User: How can a small protein grip a surface that mixes many acidic side chains with exposed backbone and scattered nonpolar groups? That is the problem at this site on a YegP family protein from a Flavobacteriales bacterium.

Target: MSTFELFRDTNNDLCFQLKTASGKVLLTSEGFESKAEAEEAIERAVSLAPEARSYERSRSEEGHGFTLQSYDGEIVATGELFATTGERDKAIEAVKDNAEEAEVVGYDR

Starting minibinder: MRYVLDPRSLTRAERNAVIAAQLQAARRGGGLVNPEGYVPIEVEEDDETRRILIPYEDAVRLAEEYRARRR

Predicted starting complex, target first:
């Protein structure tokens, strides 16, 4: 089962990650102040995931990546970095395939 | 290739690509590092790929502003 996992980062901010059933990370968010805000962002990510226009592709010195963004252009979450555009594009397809059915899991404390 | 003198001139796609690169680098524990003080970013927009060079400090600041305004 794919999951949106809630977790705290090193700054103690509440984040989400979309993971495949095998635990592969597809999306990571930046932190939110509350679980409610994180869950709202997950709902936004689910609604955006099927739309091709929600994804923007880029490259840095560390690899090929992408963002999932809202229609106003705000980043909702970022993907992982890959050595090739092919791997990056497969990750985008995995987001599309996994987001709608993913369960929200994680811990409040 | 475009040297970015003023981050306010970035398009939305360019700004988001810079922010994403800095966030992704920070998660890997290293951050973006450029000995000459500039970060090269390629962004795909309108069926074209554009390359920009942005000062490292501006990339860090843009990511910090993103984190702050998501609240």
């Amino acid at each position: 089962m794919s999951t949106f996992e809630l977790f705290r980062d090193t700054n103690n901010d509440l984040c989400f990650q979309l993971k495949t059933a095998s635990g592969k990370v597809l999306l990571t968010s930046e932190g939110f102040e509350s679980k409610a805000e994180a869950e709202e962002a997950i709902e936004r990510a689910v609604s955006l995931a099927p739309e091709a226009r929600s994804y923007e592709r880029s490259r840095s010195e560390e690899g090929h990546g992408f963002t999932l963004q809202s229609y106003d252009g705000e980043i909702v979450a970022t993907g992982e970095l890959f050595a090739t555009t092919g791997e990056r594009d497969k990750a985008i397809e995995a987001v599309k395939d996994n987001a709608e059915e993913a369960e929200v899991v994680g811990y409040d404390r | 290739m475009r040297y970015v003198l003023d981050p306010r001139s970035l398009t939305r796609a360019e700004r988001n690509a810079v922010i994403a690169a800095q966030l992704q680098a920070a998660r890997r524990g290293g951050g973006l590092v450029n000995p000459e003080g500039y970060v090269p970013i390629e962004v795909e927009e309108d069926d074209e790929t554009r390359r920009i060079l942005i000062p490292y400090e501006d990339a860090v600041r843009l990511a910090e502003e993103y984190r702050a305004r998501r609240r």

Model: The starting design lays two helices and a strand against that surface. All structures and binding changes here are computed predictions, not measurements.

User: What does R27Q+P40H do to the binder?

Model: Predicted binding is reduced. Arg27, in the first helix, forms a salt bridge with the target's Glu30 and hydrogen bonds to its Thr78 and Thr28 backbone. Neutral glutamine keeps only the Thr78 bond and some contact with Thr28. In the strand, His40 loosens proline's contact with target Glu61, so either replacement could be responsible.

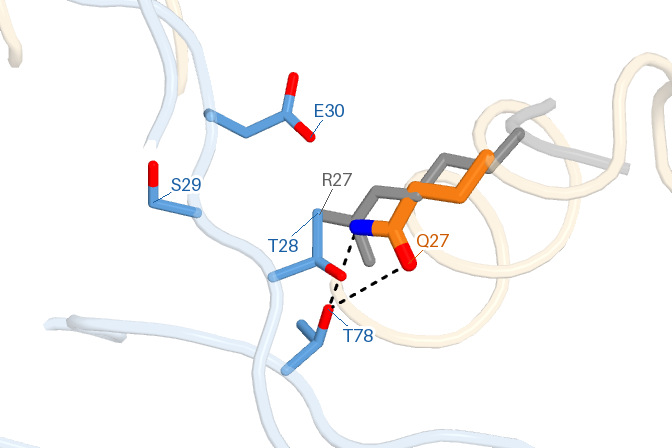
R27Q beside target Thr28, Glu30 and Thr78, with the old side chain gray, the new one orange and target residues blue. Here and below, any dashes link polar atoms that lie close in one sampled model; the text follows the consensus of the predictions, so the two can differ.

User: And R27E+V43T?

Model: This mutant is a much poorer predicted binder. Glu27 puts negative charge near the target's Glu30 and Glu80, probably turning attraction into repulsion. Position 43 only grazes the target either way, but binder Arg28 and Glu44 also lose their salt bridges.

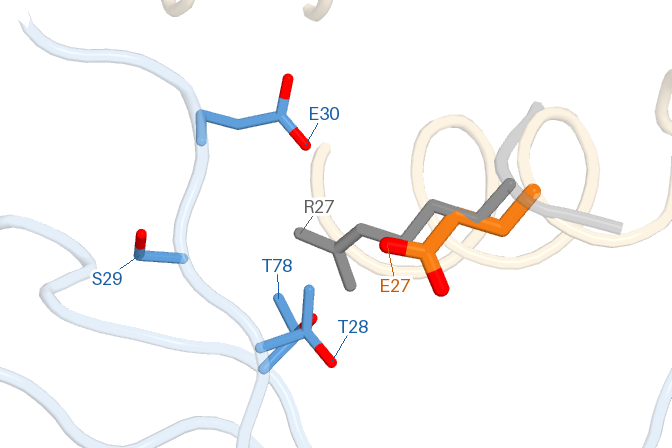
R27E with target Thr28, Glu30 and Thr78.

User: What about A17L+G31R?

Model: The predicted effect is strongly negative. Leu17, in the first helix, reaches the target's Glu56 and Ser58, while Arg31, in a loop, finds no steady partner. Other contacts come and go without clearly explaining the loss.

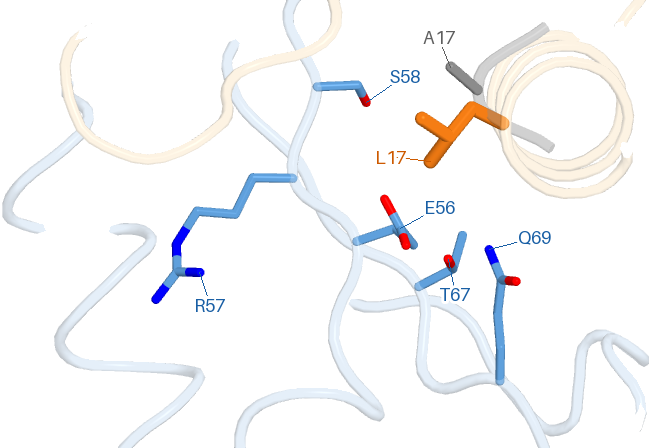
A17L near target Glu56, Ser58 and Gln69.

User: How does I41V+E44Q fare?

Model: Predicted binding is essentially unchanged, and the starting design remains the incumbent. Val41 loses contact with target Ser60. Gln44 gives up the salt bridge to target Arg88 but keeps the backbone hydrogen bond to target Arg57, suggesting that strand pairing matters more here than charge.

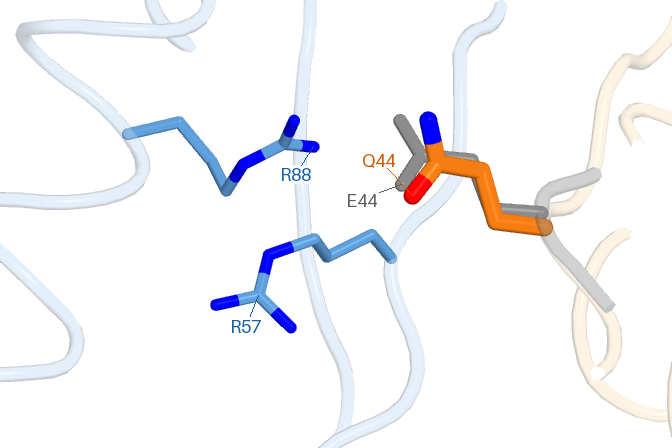
E44Q with target Arg57 and Arg88.

User: What happens with A17I+L23I?

Model: It is expected to hurt badly. Ala17 originally skims the target's Ser58 and Leu23 rests against its Glu30, but the mutant cannot be placed reliably. Isoleucine branches close to the backbone and may suit this helix poorly, though that is conjecture.

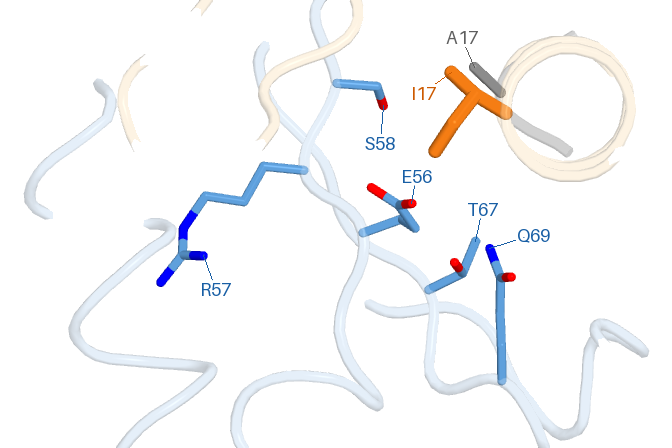
A17I near target Glu56, Ser58 and Gln69.

User: And I41A+R70N?

Model: Predicted binding falls sharply, with no trustworthy arrangement of the complex. Ile41 normally contacts target Ser60. Arg70, in the second helix, lies against the target's Phe32 and hydrogen bonds to its Glu30 backbone. The shorter replacements may not reach these partners.

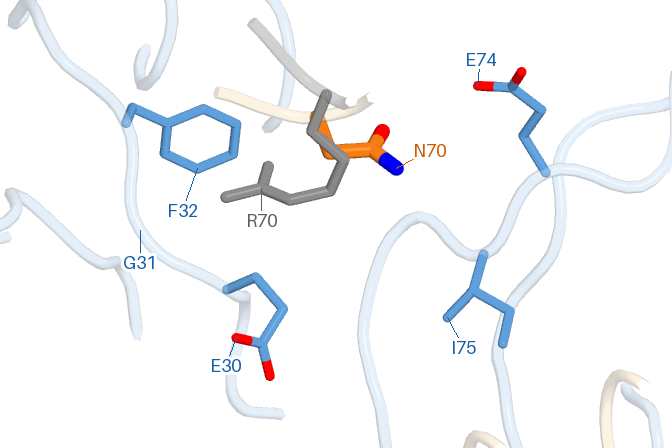
R70N with target Glu30, Gly31 and Phe32.

User: What does R27F+R71I do?

Model: It is predicted to diminish binding greatly. Phe27 still touches target Thr28, but its ring supplies neither arginine's charge nor its hydrogen bonds. At the binder's tail, Ile71 retains little of the contact with target Glu33.

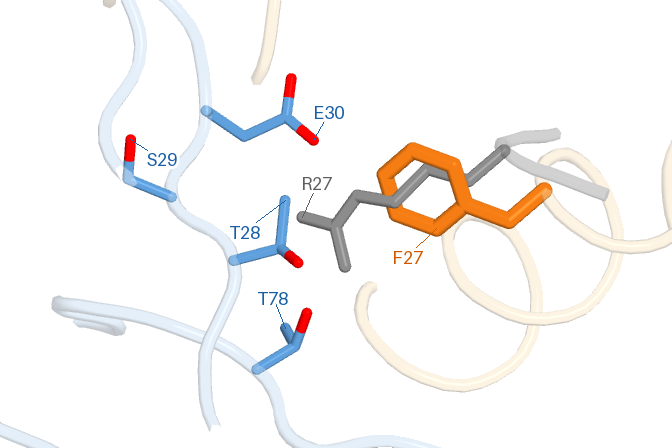
R27F beside target Thr28, Glu30 and Thr78.

User: And R70S+R71N?

Model: This is a poorer predicted binder. Ser70 loses the bond to the target's Glu30 backbone and only brushes its Phe32, while Asn71 hardly reaches its Glu33. Arginine's length seems useful at this end.

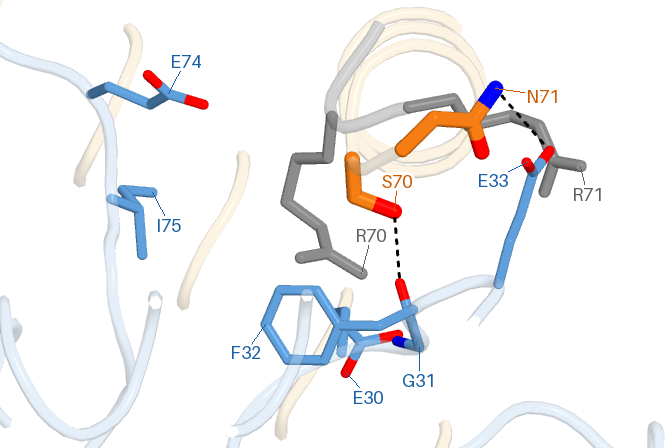
R70S+R71N with target Glu30, Phe32 and Glu33.

User: What about A13R+E42D?

Model: Predicted binding is improved, making this mutant the incumbent. Ala13, in the first helix, scarcely reaches target Glu56. Arg13 forms a salt bridge with it, and neighboring Arg12 gains one too, although binder Asn16 loses its bond to target Gln69. Asp42 preserves the backbone pairing with target Arg59. The new charge pairing is the likelier cause, but neither replacement is tested alone.

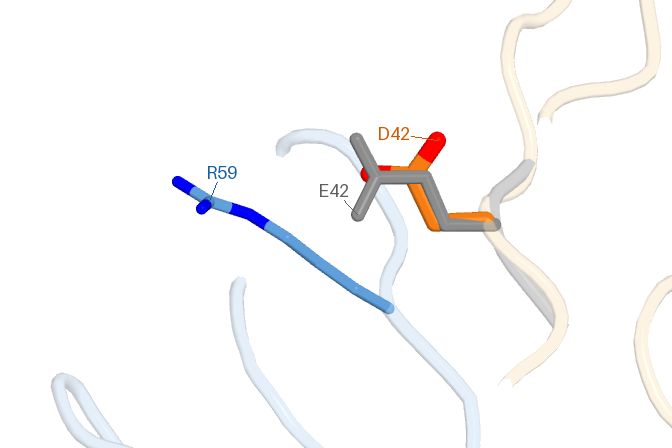
E42D beside target Arg59.

User: How does R67M+R71Y compare with that incumbent?

Model: The predicted effect is negative. In the incumbent, Arg67 of the second helix forms a salt bridge with target Glu30, and Arg71 with target Asp13. The neutral replacements lose both, a plausible cost, though Tyr71 still leans on target Glu33.

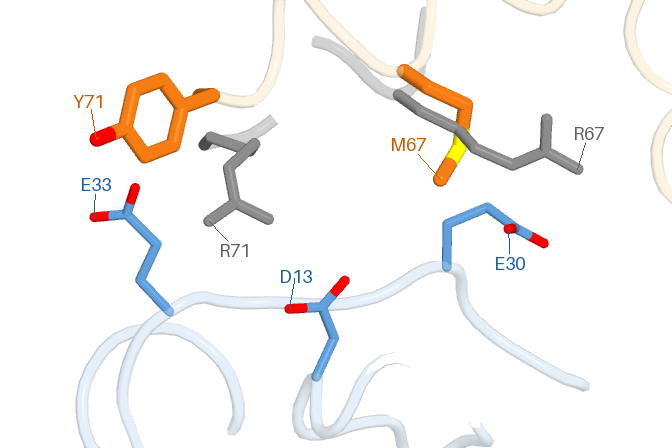
R67M+R71Y with target Asp13, Glu30 and Glu33.

User: And N16E+E44I?

Model: Predicted binding is greatly reduced, and the mutant's placement is uncertain. Asn16, in the first helix, hydrogen bonds to the target's Gly73 backbone, and glutamate lacks its donor group. Ile44 also removes the charge facing target Arg88, but Gln44 did that in a tolerated mutant, so that loss alone seems insufficient.

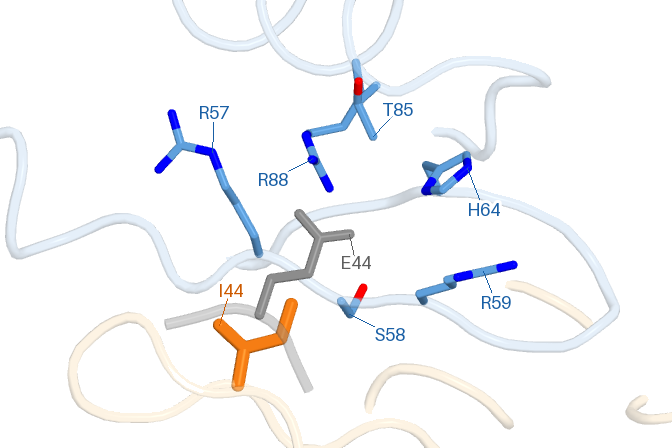
E44I near target Arg57, Arg59 and Arg88.

User: What about L23Y+R67M?

Model: It is expected to hurt. Tyr23 touches target Glu30 as leucine does, and Met67 touches it without arginine's salt bridge. Binder Tyr66 and Arg70 also lose side-chain packing there. Nonpolar contact appears not to make up for the charge.

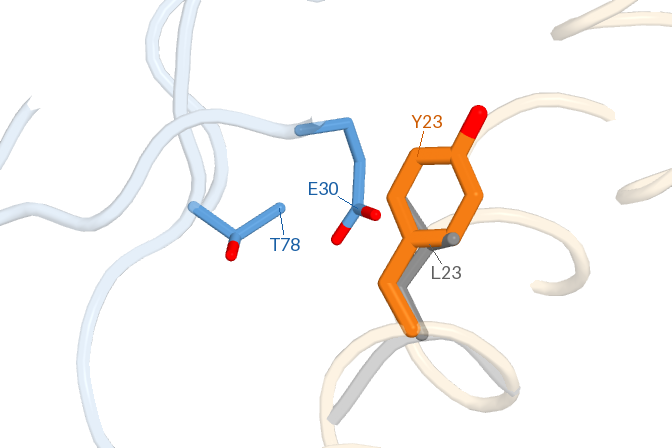
L23Y beside target Glu30 and Thr78.

User: What does G31N+A63V do?

Model: It is predicted to boost binding, and joins A13R+E42D in the new incumbent. Asn31 only skims target Glu62, as glycine does, and position 63 in the second helix has no steady target contact. However, binder Leu32 now settles against the target's Ser60 and Glu62, while Pro40 and Ile41 loosen. The benefit may be indirect, but Leu32 also gained Ser60 contact in the unfavorable A17L+G31R, so the contacts leave it unexplained.

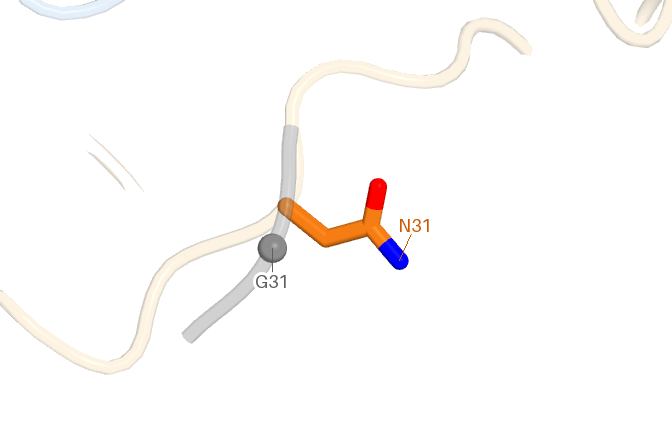
G31N, with no target residue close enough to be drawn.

User: And R13G+Q24D?

Model: This is a far poorer predicted binder, with no dependable bound structure. Glycine removes the salt bridge to target Glu56 and may weaken the helix. Gln24, further along it, contacts the target's Thr78 and Leu81 and hydrogen bonds to its Gly79 backbone, a role that short, acidic aspartate probably cannot fill.

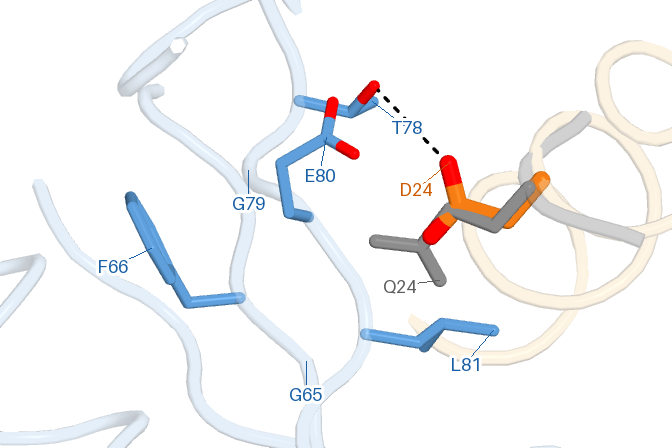
Q24D with target Thr78, Gly79 and Leu81.

User: How about Q24A+R27Y?

Model: The predicted effect is large and negative. Ala24 retains contact with target Leu81 but loses Thr78 and the Gly79 bond. Tyr27 makes no lasting contact, abandoning the target's Thr28, Glu30 and Thr78. The helix thus loses neighboring polar anchors together.

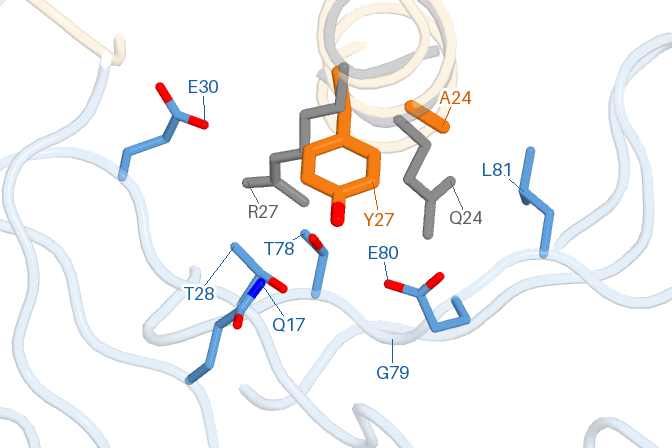
Q24A+R27Y near target Glu30, Thr78, Gly79 and Leu81.

User: And D42S+R67Y?

Model: Predicted binding is reduced. Ser42 keeps the backbone bond to target Arg59 but no longer nestles against it. Tyr67 trades the salt bridge with target Glu30 for a hydrogen bond, which may be worth less.

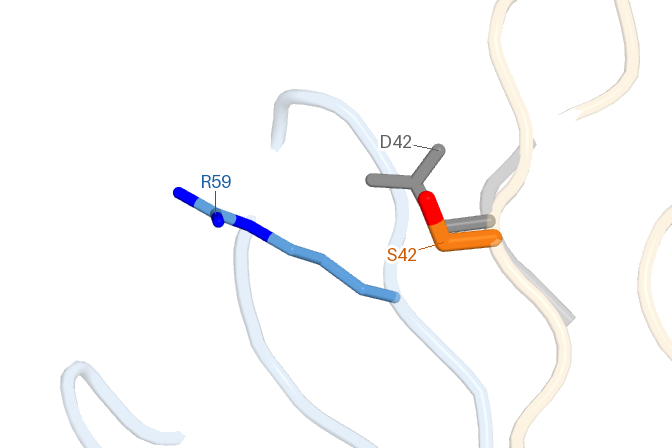
D42S beside target Arg59.

User: What happens with N16L+Y66E?

Model: It is expected to hurt severely, and no convincing complex emerges. Leucine's side chain cannot replace Asn16's bond to target Gly73. Tyr66, in the second helix, covers the target's Ile75 and Glu30 and bonds to the Ile75 backbone. Glutamate would remove that ring and bring negative charge to an acidic patch.

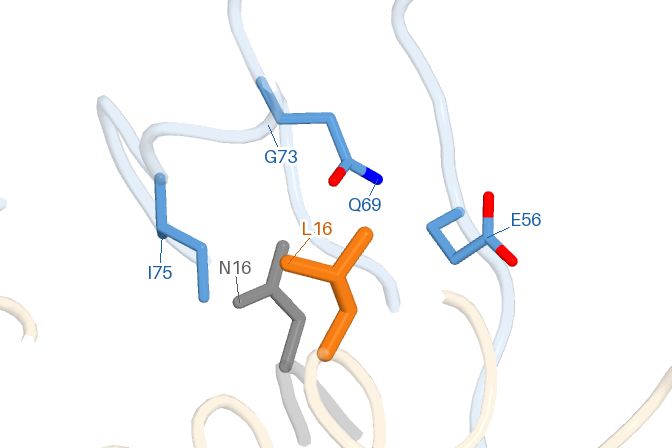
N16L with target Gln69, Gly73 and Ile75.

User: And R12H+I41Y?

Model: It is predicted to diminish binding substantially. His12 hydrogen bonds to the target's Gly73 backbone but loses the salt bridge to its Glu56. Tyr41 makes only glancing contact. Binder Glu44 and Arg70 also lose their bonds to the target backbone, and new hydrogen bonds elsewhere apparently do not compensate.

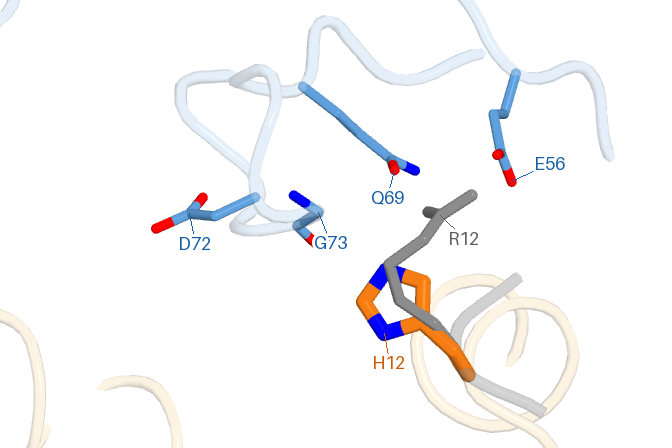
R12H near target Glu56, Gln69 and Gly73.

User: Which design is best overall?

Model: The one carrying A13R+G31N+E42D+A63V. It is a far better predicted binder than the start, with a confidently modelled interface.

Best design: MRYVLDPRSLTRRERNAVIAAQLQAARRGGNLVNPEGYVPIDVEEDDETRRILIPYEDAVRLVEEYRARRR

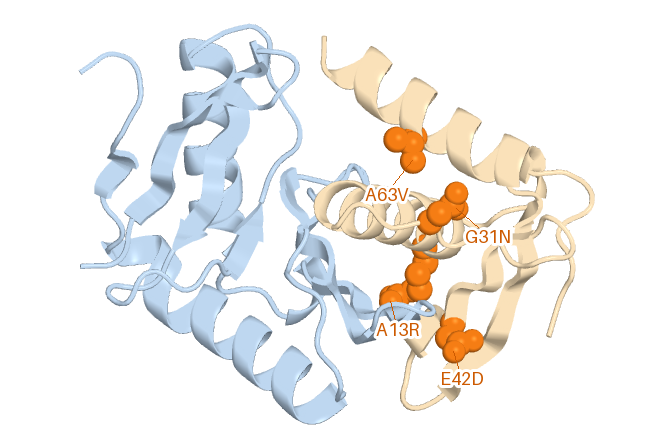
The whole final complex, with the target pale blue, the binder pale orange and side chains that differ from the start as orange spheres.

User: So what does this target want from a binder?

Model: The predictions favor long, positive side chains facing its acids: binder Arg12 and Arg13 at target Glu56, Arg27 and Arg67 at Glu30, Arg69 at Glu74, and Arg71 at Asp13. They also favor hydrogen-bond donors that reach the target backbone, namely binder Asn16, Gln24, Tyr66 and Arg70. Binder Ile19 and Tyr66 cover target Ile75, while Leu23 and Leu32 add nonpolar contact. Binder positions 42 and 44 pair through their backbones with target Arg59 and Arg57, and the charge at 44 looks dispensable.

The predictions disfavor acids at binder positions 16, 24, 27 and 66, bulkier aliphatic residues at 17, and neutral replacements for the arginines at 12, 13, 27, 67, 70 and 71. Because every mutant carries paired replacements, each single-position preference remains an inference.